# Antibody Fv designs against a biotin carboxyl carrier protein

The target was the biotin carboxyl carrier protein subunit of acetyl-CoA carboxylase from Gammaproteobacteria, possibly a single domain of it.

Target sequence: MELDISTHVSGQIWKLEVSEGEMVSKEQIICIVECMKMEIPIVAAESGHLKCWHVSEQDSVIEGQSIGVLVKGV

Starting Fv, with heavy (H:) and light (L:) chains each numbered sequentially: VH: QVQLVQSGAEVKKPGASVKVSCKVSGYNFGDYNLHWVRQAPGKGLEWMGGFLPLLGKTIYAQKFQGRVTMTEDTSTDTAYMELSSLRSEDTAVYYCATFYVDEDDDSRSVPWGRGTLVTVSS VL: QSALTQPPSASGSPGQSVTISCTGTSSDGGGLLSVSWYQQHPGKAPKLMIYEDSDRPSGVPDRFSGSKSGNTASLTVSGLQAEDEADYYCSSIADNGKTLVFGTGTKVTVL

Folding the sequences together gives this model.
Amino acid sequence: MELDISTHVSGQIWKLEVSEGEMVSKEQIICIVECMKMEIPIVAAESGHLKCWHVSEQDSVIEGQSIGVLVKGV
Amino acid sequence: QVQLVQSGAEVKKPGASVKVSCKVSGYNFGDYNLHWVRQAPGKGLEWMGGFLPLLGKTIYAQKFQGRVTMTEDTSTDTAYMELSSLRSEDTAVYYCATFYVDEDDDSRSVPWGRGTLVTVSS
Amino acid sequence: QSALTQPPSASGSPGQSVTISCTGTSSDGGGLLSVSWYQQHPGKAPKLMIYEDSDRPSGVPDRFSGSKSGNTASLTVSGLQAEDEADYYCSSIADNGKTLVFGTGTKVTVL
């Protein structure tokens, strides 16, 4: 099952912590968005594999924007 | 009822290859990740790699990189693990498993295959 | 990829509790992630007892419980019964999400 990864805040992609194909666990920090000088973590909703990112580090993003795809299941 | 049915035991000489099969029934084959795990006699479990159909990728444990090939045939719902350049330390039971857990219906959760003994002896 | 460290054996009398630890090393890419526990009787395939650190599959009795703190996970078997005599293995995501790794295994004996 593919799951959308979206940001809950507007800002700039500070760090993508996980590369395409890597396994992640539920609640693991996978991305950090810089918002007003604060580092806001985006976490994995489920354990699985990162399929792809739609964004790169330094990209501007808006609240609710899809930034990647997670495949549920290890 | 979902099952993983593995091929029978094999005896091989050092330097040969072995190809173990794992037939999936009860689910569409390409819907789940499929992993291979081995266990030498009296030893623990060792992950070898897996096939990830939704990512279109196969991943191999570094120890087996270059010696293992994992393939599939969707027309027969069968996965294959081929291990080449066999050595005596490759003697083990080889399991296939999906690691699938159905959180809503436990009858849909998939047990491991029963294992395939591969014996490598001179 | 180093195996996760488990005690080689543990034992208890019927009705007692046993707890099995599962510990990664700092070289395993940090803490344990998505811990599962497997029970294996002689000559049989492993059976999943716990997944996602503490969740039980349907059909596994609630006397099996899992927990995790930092780099150590634990399986506790309470109300020990004769059929609980088996080998137990933990597993975790390892190598920054690139691999899976199993523990060294623990033989549980019911006295």

All structures and binding effects described here were computed, and none was measured.

## Design 1

Swapped into the starting Fv, which served as the first reference, L:L33->S/L:N96->P impaired predicted binding. L:L33 in CDR-L1 had rested against target S25, and L:N96 in CDR-L3 had grazed target E22. The variant could not be placed reliably on the target, so its contacts offered no explanation. Both mutations were dropped.

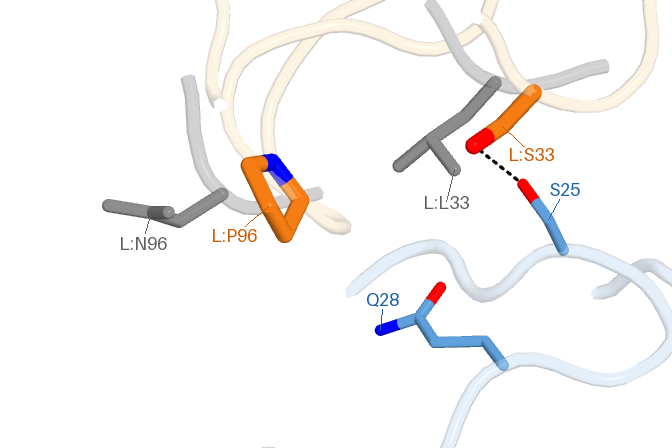
L:L33->S/L:N96->P near target S25 and Q28, with old side chains in gray, new ones in orange and target residues in blue. Each close-up shows one of several predicted models, with close polar atoms joined by dashes; the text counts only contacts that most of the models share.

## Design 2

Basically, L:L33->K/L:S34->A/L:L100->I pushed predicted binding upward, and this design became the reference. L:K33 still lay against target S25, while L:A34 gave up the serine's hydrogen bond to target S47. In CDR-L3, L:I100 kept the contact with target M23 and also reached V74. Elsewhere, H:N33 gained a hydrogen bond to target H49. The added contacts may have outweighed the lost bond, but no single mutation could be credited.

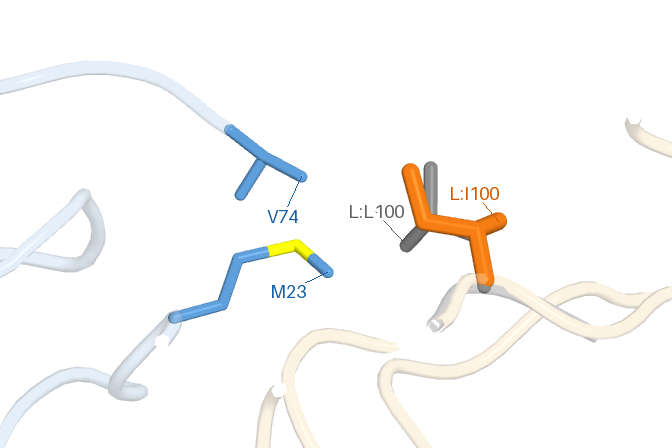
L:L100->I with target M23 and V74.

## Design 3

With H:L52->Y/H:L55->I/L:A34->L/L:A94->G, the binder was predicted to hold the target more tightly. In CDR-H2, the larger H:Y52 spanned target M23 as well as H49, and H:I55 stayed on target G21 and H49 while trading V71 for K51. L:L34 packed against target S25 and S47, which alanine had only brushed. Position L:94 made no lasting contact in either form.

L:K33 also gained a hydrogen bond to the target M23 backbone, although the losses included the salt bridge from L:K98 to target E22. Fuller packing by the larger side chains plausibly explained the gain. All four mutations entered the reference.

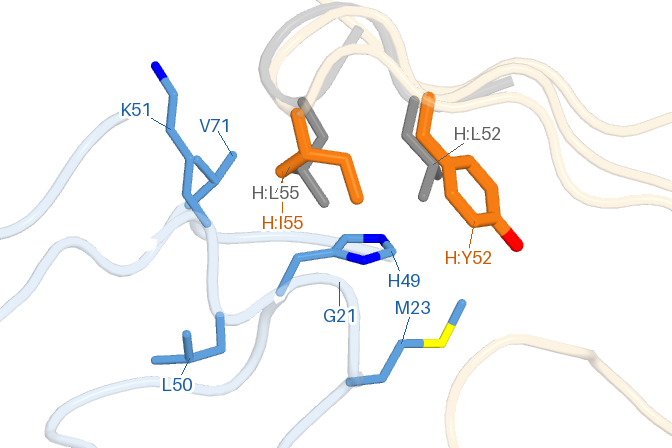
H:L55->I/H:L52->Y with target G21, M23, H49, K51 and V71.

## Design 4

Introduced into the reference, H:I55->T/L:E52->D severely impaired modelled binding and was discarded. The smaller, more polar H:T55 touched target V71 in place of G21, H49 and K51. In CDR-L2, L:D52 lost the glutamate's hydrogen bond to target S47, probably for lack of reach. The bond from H:N33 to target H49 also disappeared. Either shortened side chain could have contributed.

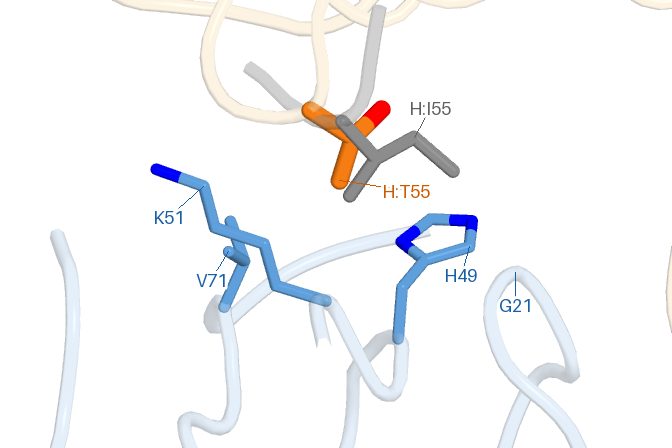
H:I55->T with target G21, H49, K51 and V71.

## Design 5

L:K33->S/L:N96->P/L:T99->P pushed predicted binding sharply downward, and the reference stood. L:K33 had hydrogen-bonded to the target M23 backbone, whereas L:N96 and L:T99 had made little or no contact. No dependable bound structure emerged. Serine may have been too short to replace lysine, or the prolines, which restrict the backbone, may have distorted CDR-L3.

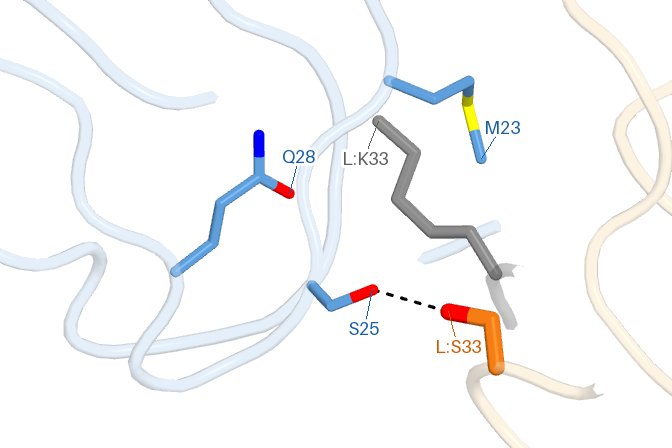
L:K33->S with target M23, S25 and Q28.

## Design 6

With H:F99->R, the binder appeared in the prediction to bind less tightly, so phenylalanine stayed. Both residues at this CDR-H3 position only skimmed target V74, while L:L34 lost contact with target S47 and picked up V74. These small shifts did not clearly explain the loss. A charged group may have been poorly accommodated beside the nonpolar valine side chain.

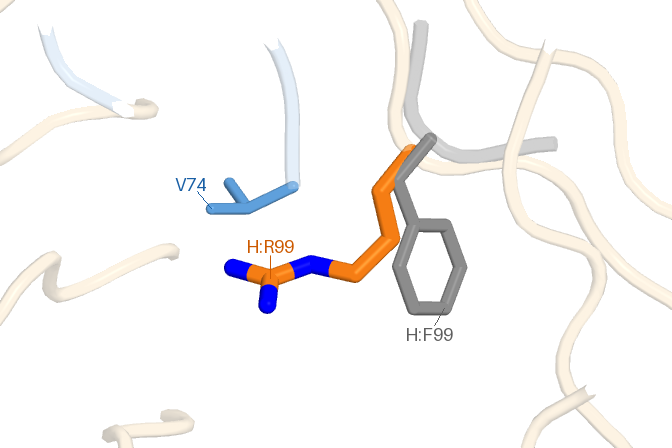
H:F99->R beside target V74.

## Design 7

Swapped into the reference, H:Y52->R/L:E52->D/L:G97->P greatly weakened predicted binding and was rejected. H:Y52 had covered target M23 and H49, L:E52 had bonded to target S47, and L:G97 had shared a backbone-to-backbone hydrogen bond with target M23. The variant's placement was too uncertain to read new contacts. Proline lacks both an amide hydrogen and glycine's flexibility, so it may have disrupted that pairing, but every mutated residue had been part of the interface.

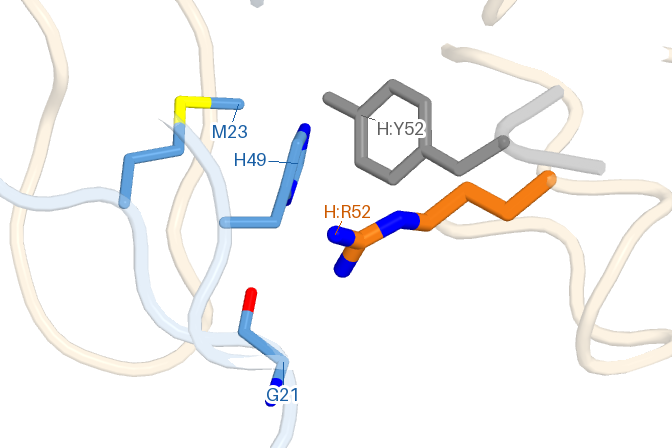
H:Y52->R, overlaid on the reference pose, with target G21, M23 and H49.

## Design 8

Basically, H:Y52->R/H:L54->V/L:I93->Q drove computed binding far downward, leaving the reference unchanged. H:Y52 and L:I93 had both leaned on target M23, and H:L54 on target V71. The variant settled into no trustworthy pose. Surrounding a methionine with charged and polar groups was a possible cause, though it could not be separated from the shortening at H:54.

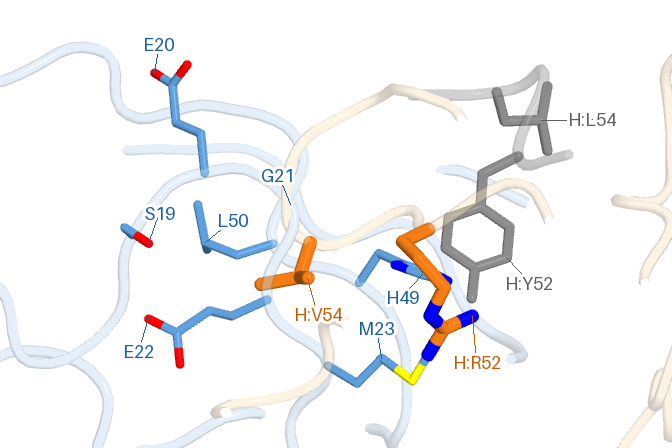
H:L54->V/H:Y52->R, overlaid on the reference pose, near target G21, E22, M23 and H49.

## Design 9

With L:E52->S alone, the binder was predicted to bind much less tightly. Glutamate had both hydrogen-bonded to target S47 and rested against it, whereas serine made no persistent contact. No other contact changed, which suggested that this position needed a hydrogen-bond acceptor on a long enough side chain. The aspartate in design 4 fitted the same reading. L:E52 was retained.

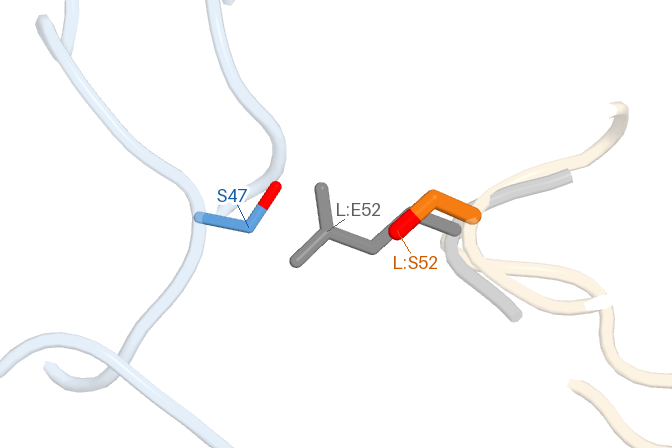
L:E52->S beside target S47.

## Design 10

Placed in the reference, H:E103->D/H:V110->I boosted predicted binding, and both CDR-H3 mutations were carried forward. H:E103 had not engaged the target steadily, but H:D103 formed a salt bridge with target K72. Position H:110 remained without a stable contact. H:L54 gained packing with target G73, while L:L34 and L:E52 lost theirs with target S47. The charge pair was a plausible source of the gain, although it was not tested alone.

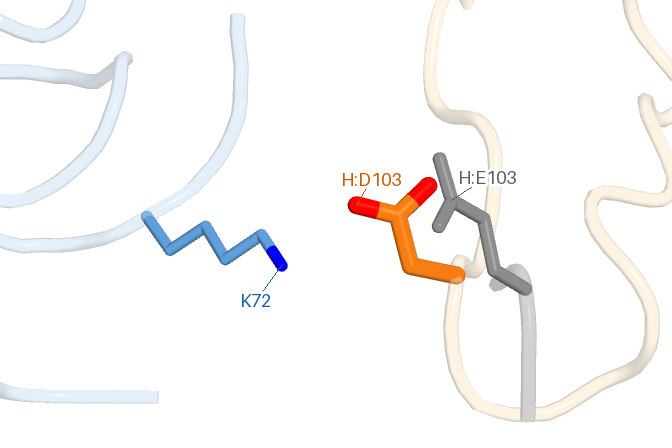
H:E103->D beside target K72.

## Design 11

H:I55->Q/H:F99->L/L:L34->I/L:I93->L sent modelled binding steeply downward and was set aside. In the reference, H:I55 had contacted target G21, H49 and K51, and H:F99 had grazed target V74. L:L34 and L:I93 had met target S25 and M23, respectively. Without a reliable model of the new complex, added polarity at H:55 could not be distinguished from altered shape at the other sites.

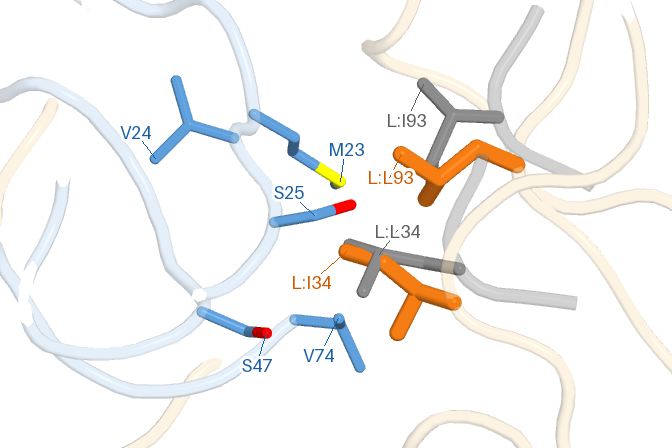
L:L34->I/L:I93->L with target M23, S25, S47 and V74.

## Design 12

With H:H35->N/H:Y52->Q/H:Y100->L, the binder was expected to bind far less tightly, and the reference was kept. In CDR-H1, H:N35 lost the histidine's hydrogen bond to the target V74 backbone. H:Q52 still met target H49 but no longer M23. H:L100 newly reached target G73 and V74, yet H:N33, H:L54 and H:I55 each lost some packing. The new contacts apparently could not make up for the old ones.

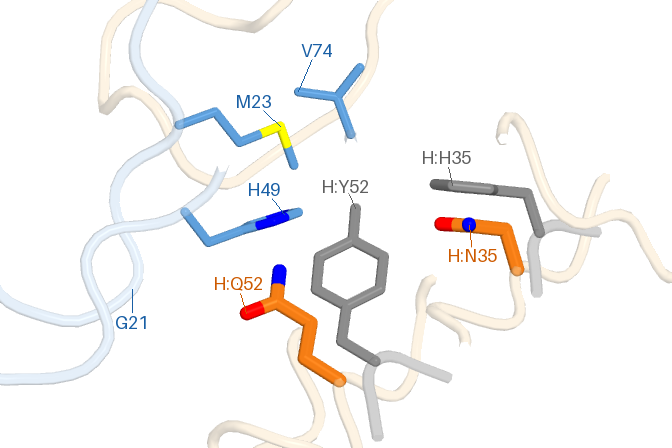
H:Y52->Q/H:H35->N with target G21, M23, H49 and V74.

## Design 13

Swapped into the reference, H:F99->Y strengthened predicted binding and was adopted. Where phenylalanine had hardly reached target V74, tyrosine sat against both G73 and V74. The salt bridge to target K72 passed from H:D103 to H:D106, which also came close to the like-charged target E46. Keeping the ring and extending it by a hydroxyl seemed to improve the fit at the target's C-terminus, possibly helped by adjustment of the loop.

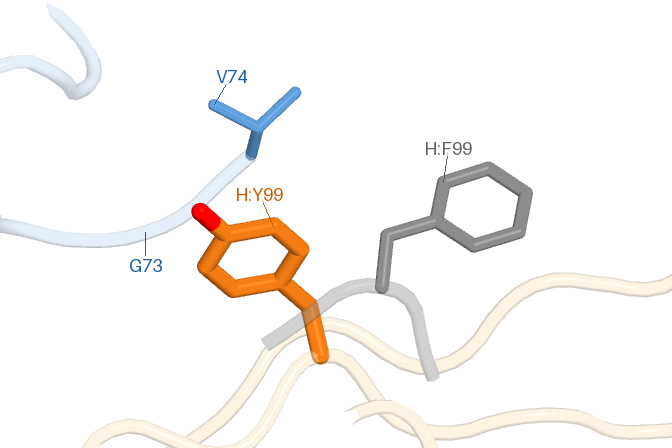
H:F99->Y with target G73 and V74.

## Design 14

Basically, H:D103->P left predicted binding about where it was, and the reference kept aspartate. By this stage H:D103 only brushed target M1, and proline made no lasting contact. L:L34 gained a contact with target V74. The position was probably tolerant because H:D106 had already taken over the pairing with target K72.

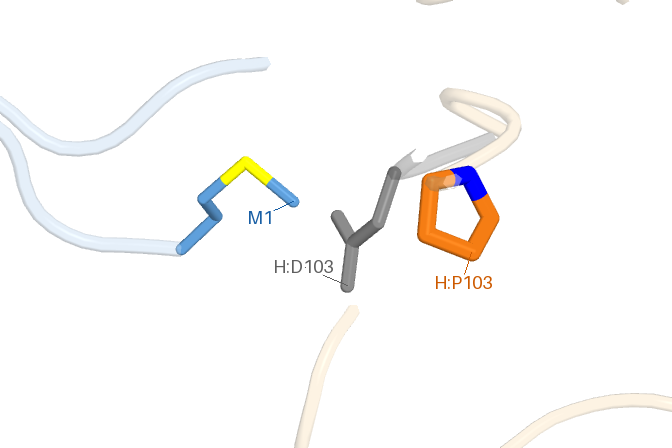
H:D103->P near target M1.

## Design 15

With H:L54->Y/H:V101->W, the binder was modelled as binding less tightly, and neither mutation was kept. H:Y54 retained target V71 and added M1. H:W101 pressed against target M1, K72 and G73, where valine had made only glancing contact. However, H:D106 lost its salt bridge to target K72, which now lay near the positive H:R108. The bulky rings may have added packing at the cost of charge pairing.

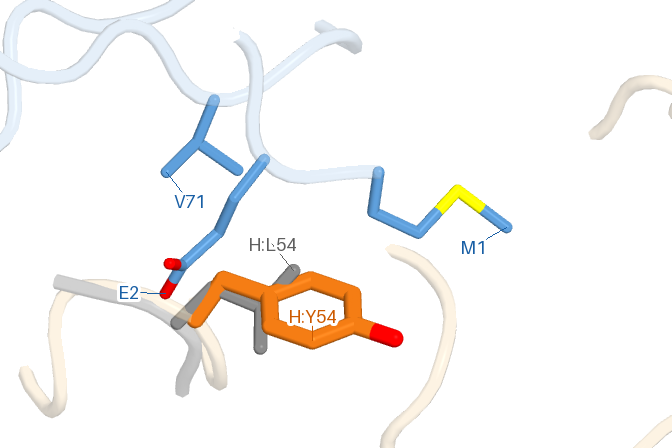
H:L54->Y with target M1, E2 and V71.

## Design 16

Introduced into the reference, H:Y99->K/L:K33->Y/L:L34->F/L:I100->V strongly impaired computed binding and was dropped. H:Y99 had covered target G73 and V74, and L:K33 had hydrogen-bonded to target Q28 and the M23 backbone. L:L34 had rested on target S25, and L:I100 had skimmed target V74. The new binding geometry was uncertain, so losing the tyrosine's packing and the lysine's bonds remained only a possible explanation.

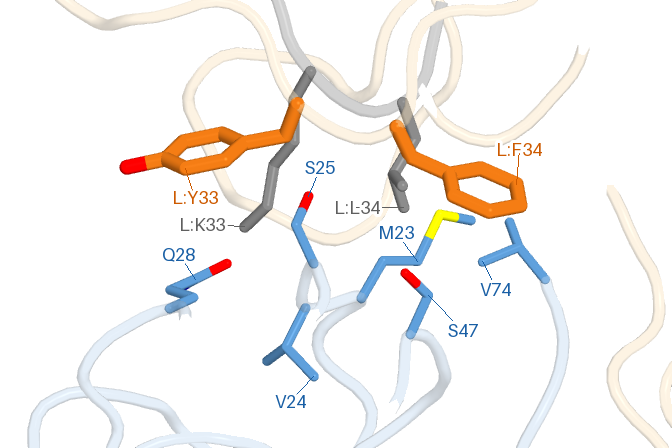
L:L34->F/L:K33->Y with target M23, V24, S25, Q28 and S47.

## Design 17

H:I55->L/H:Y99->T/L:K33->F/L:K98->N pushed predicted binding far downward, and the reference stood. H:L55 exchanged target G21 for V71, and H:T99 replaced the ring's packing with a hydrogen bond to the target V74 backbone. L:F33 lay along target M23, V24 and S25 but could not donate lysine's hydrogen bonds. L:N98 gave up close contact with target G21 and E22. H:N33 also lost its bond to target H49, and H:Y52 its contact with target M23. Several of these losses probably contributed.

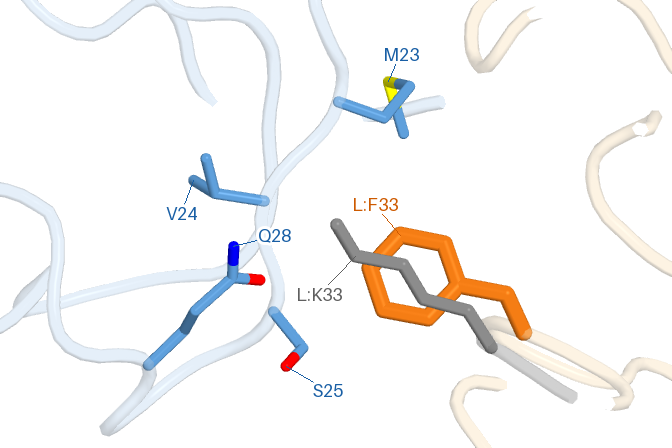
L:K33->F with target M23, V24, S25 and Q28.

## Final design

Design 13 was the best overall, with a confidently modelled interface and far better predicted binding than the start. It carried H:L52->Y/H:L55->I/H:F99->Y/H:E103->D/H:V110->I and L:L33->K/L:S34->L/L:A94->G/L:L100->I.

Final sequence: VH: QVQLVQSGAEVKKPGASVKVSCKVSGYNFGDYNLHWVRQAPGKGLEWMGGFYPLIGKTIYAQKFQGRVTMTEDTSTDTAYMELSSLRSEDTAVYYCATYYVDDDDDSRSIPWGRGTLVTVSS VL: QSALTQPPSASGSPGQSVTISCTGTSSDGGGLKLVSWYQQHPGKAPKLMIYEDSDRPSGVPDRFSGSKSGNTASLTVSGLQAEDEADYYCSSIGDNGKTIVFGTGTKVTVL

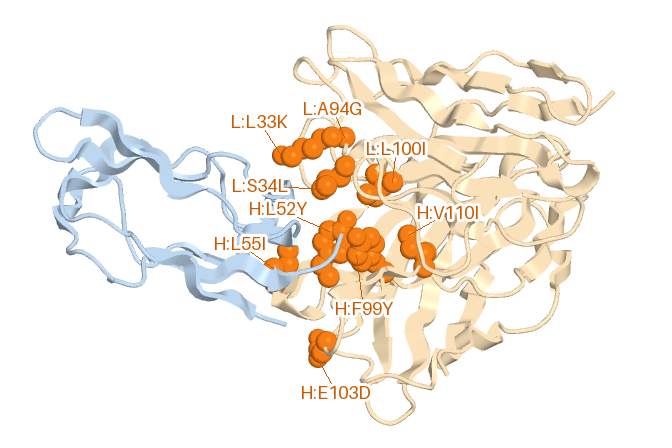
The whole final complex, with the target in pale blue, the binder in pale orange and side chains that differ from the start as orange spheres.

## What the predictions favored

Single mutations gave the clearest guidance. The predictions favored a long hydrogen-bond acceptor, glutamate, at L:52 to reach target S47. At H:99, facing target G73 and V74, they preferred tyrosine to phenylalanine and phenylalanine to arginine.

Evidence from combined mutations was less direct. It favored aromatic H:Y52 and aliphatic H:L54, H:I55 and L:I93 over the surface formed by target G21, M23, H49, K51 and V71, with L:L34 against target S25. The best design also hydrogen-bonded to the target backbone, using H:N33 and H:H35 at V74, and L:K33 and L:G97 at M23. Its CDR-H3 supplied complementary charges, H:D106 for target K72 and H:R108 for target E46.

The predictions disfavored shortening L:E52, along with combinations that removed L:K33, put polar residues at H:55, took the ring from H:52 or added prolines to CDR-L3. Larger side chains were not reliably better, and extra packing fared poorly when the salt bridge to target K72 was lost with it.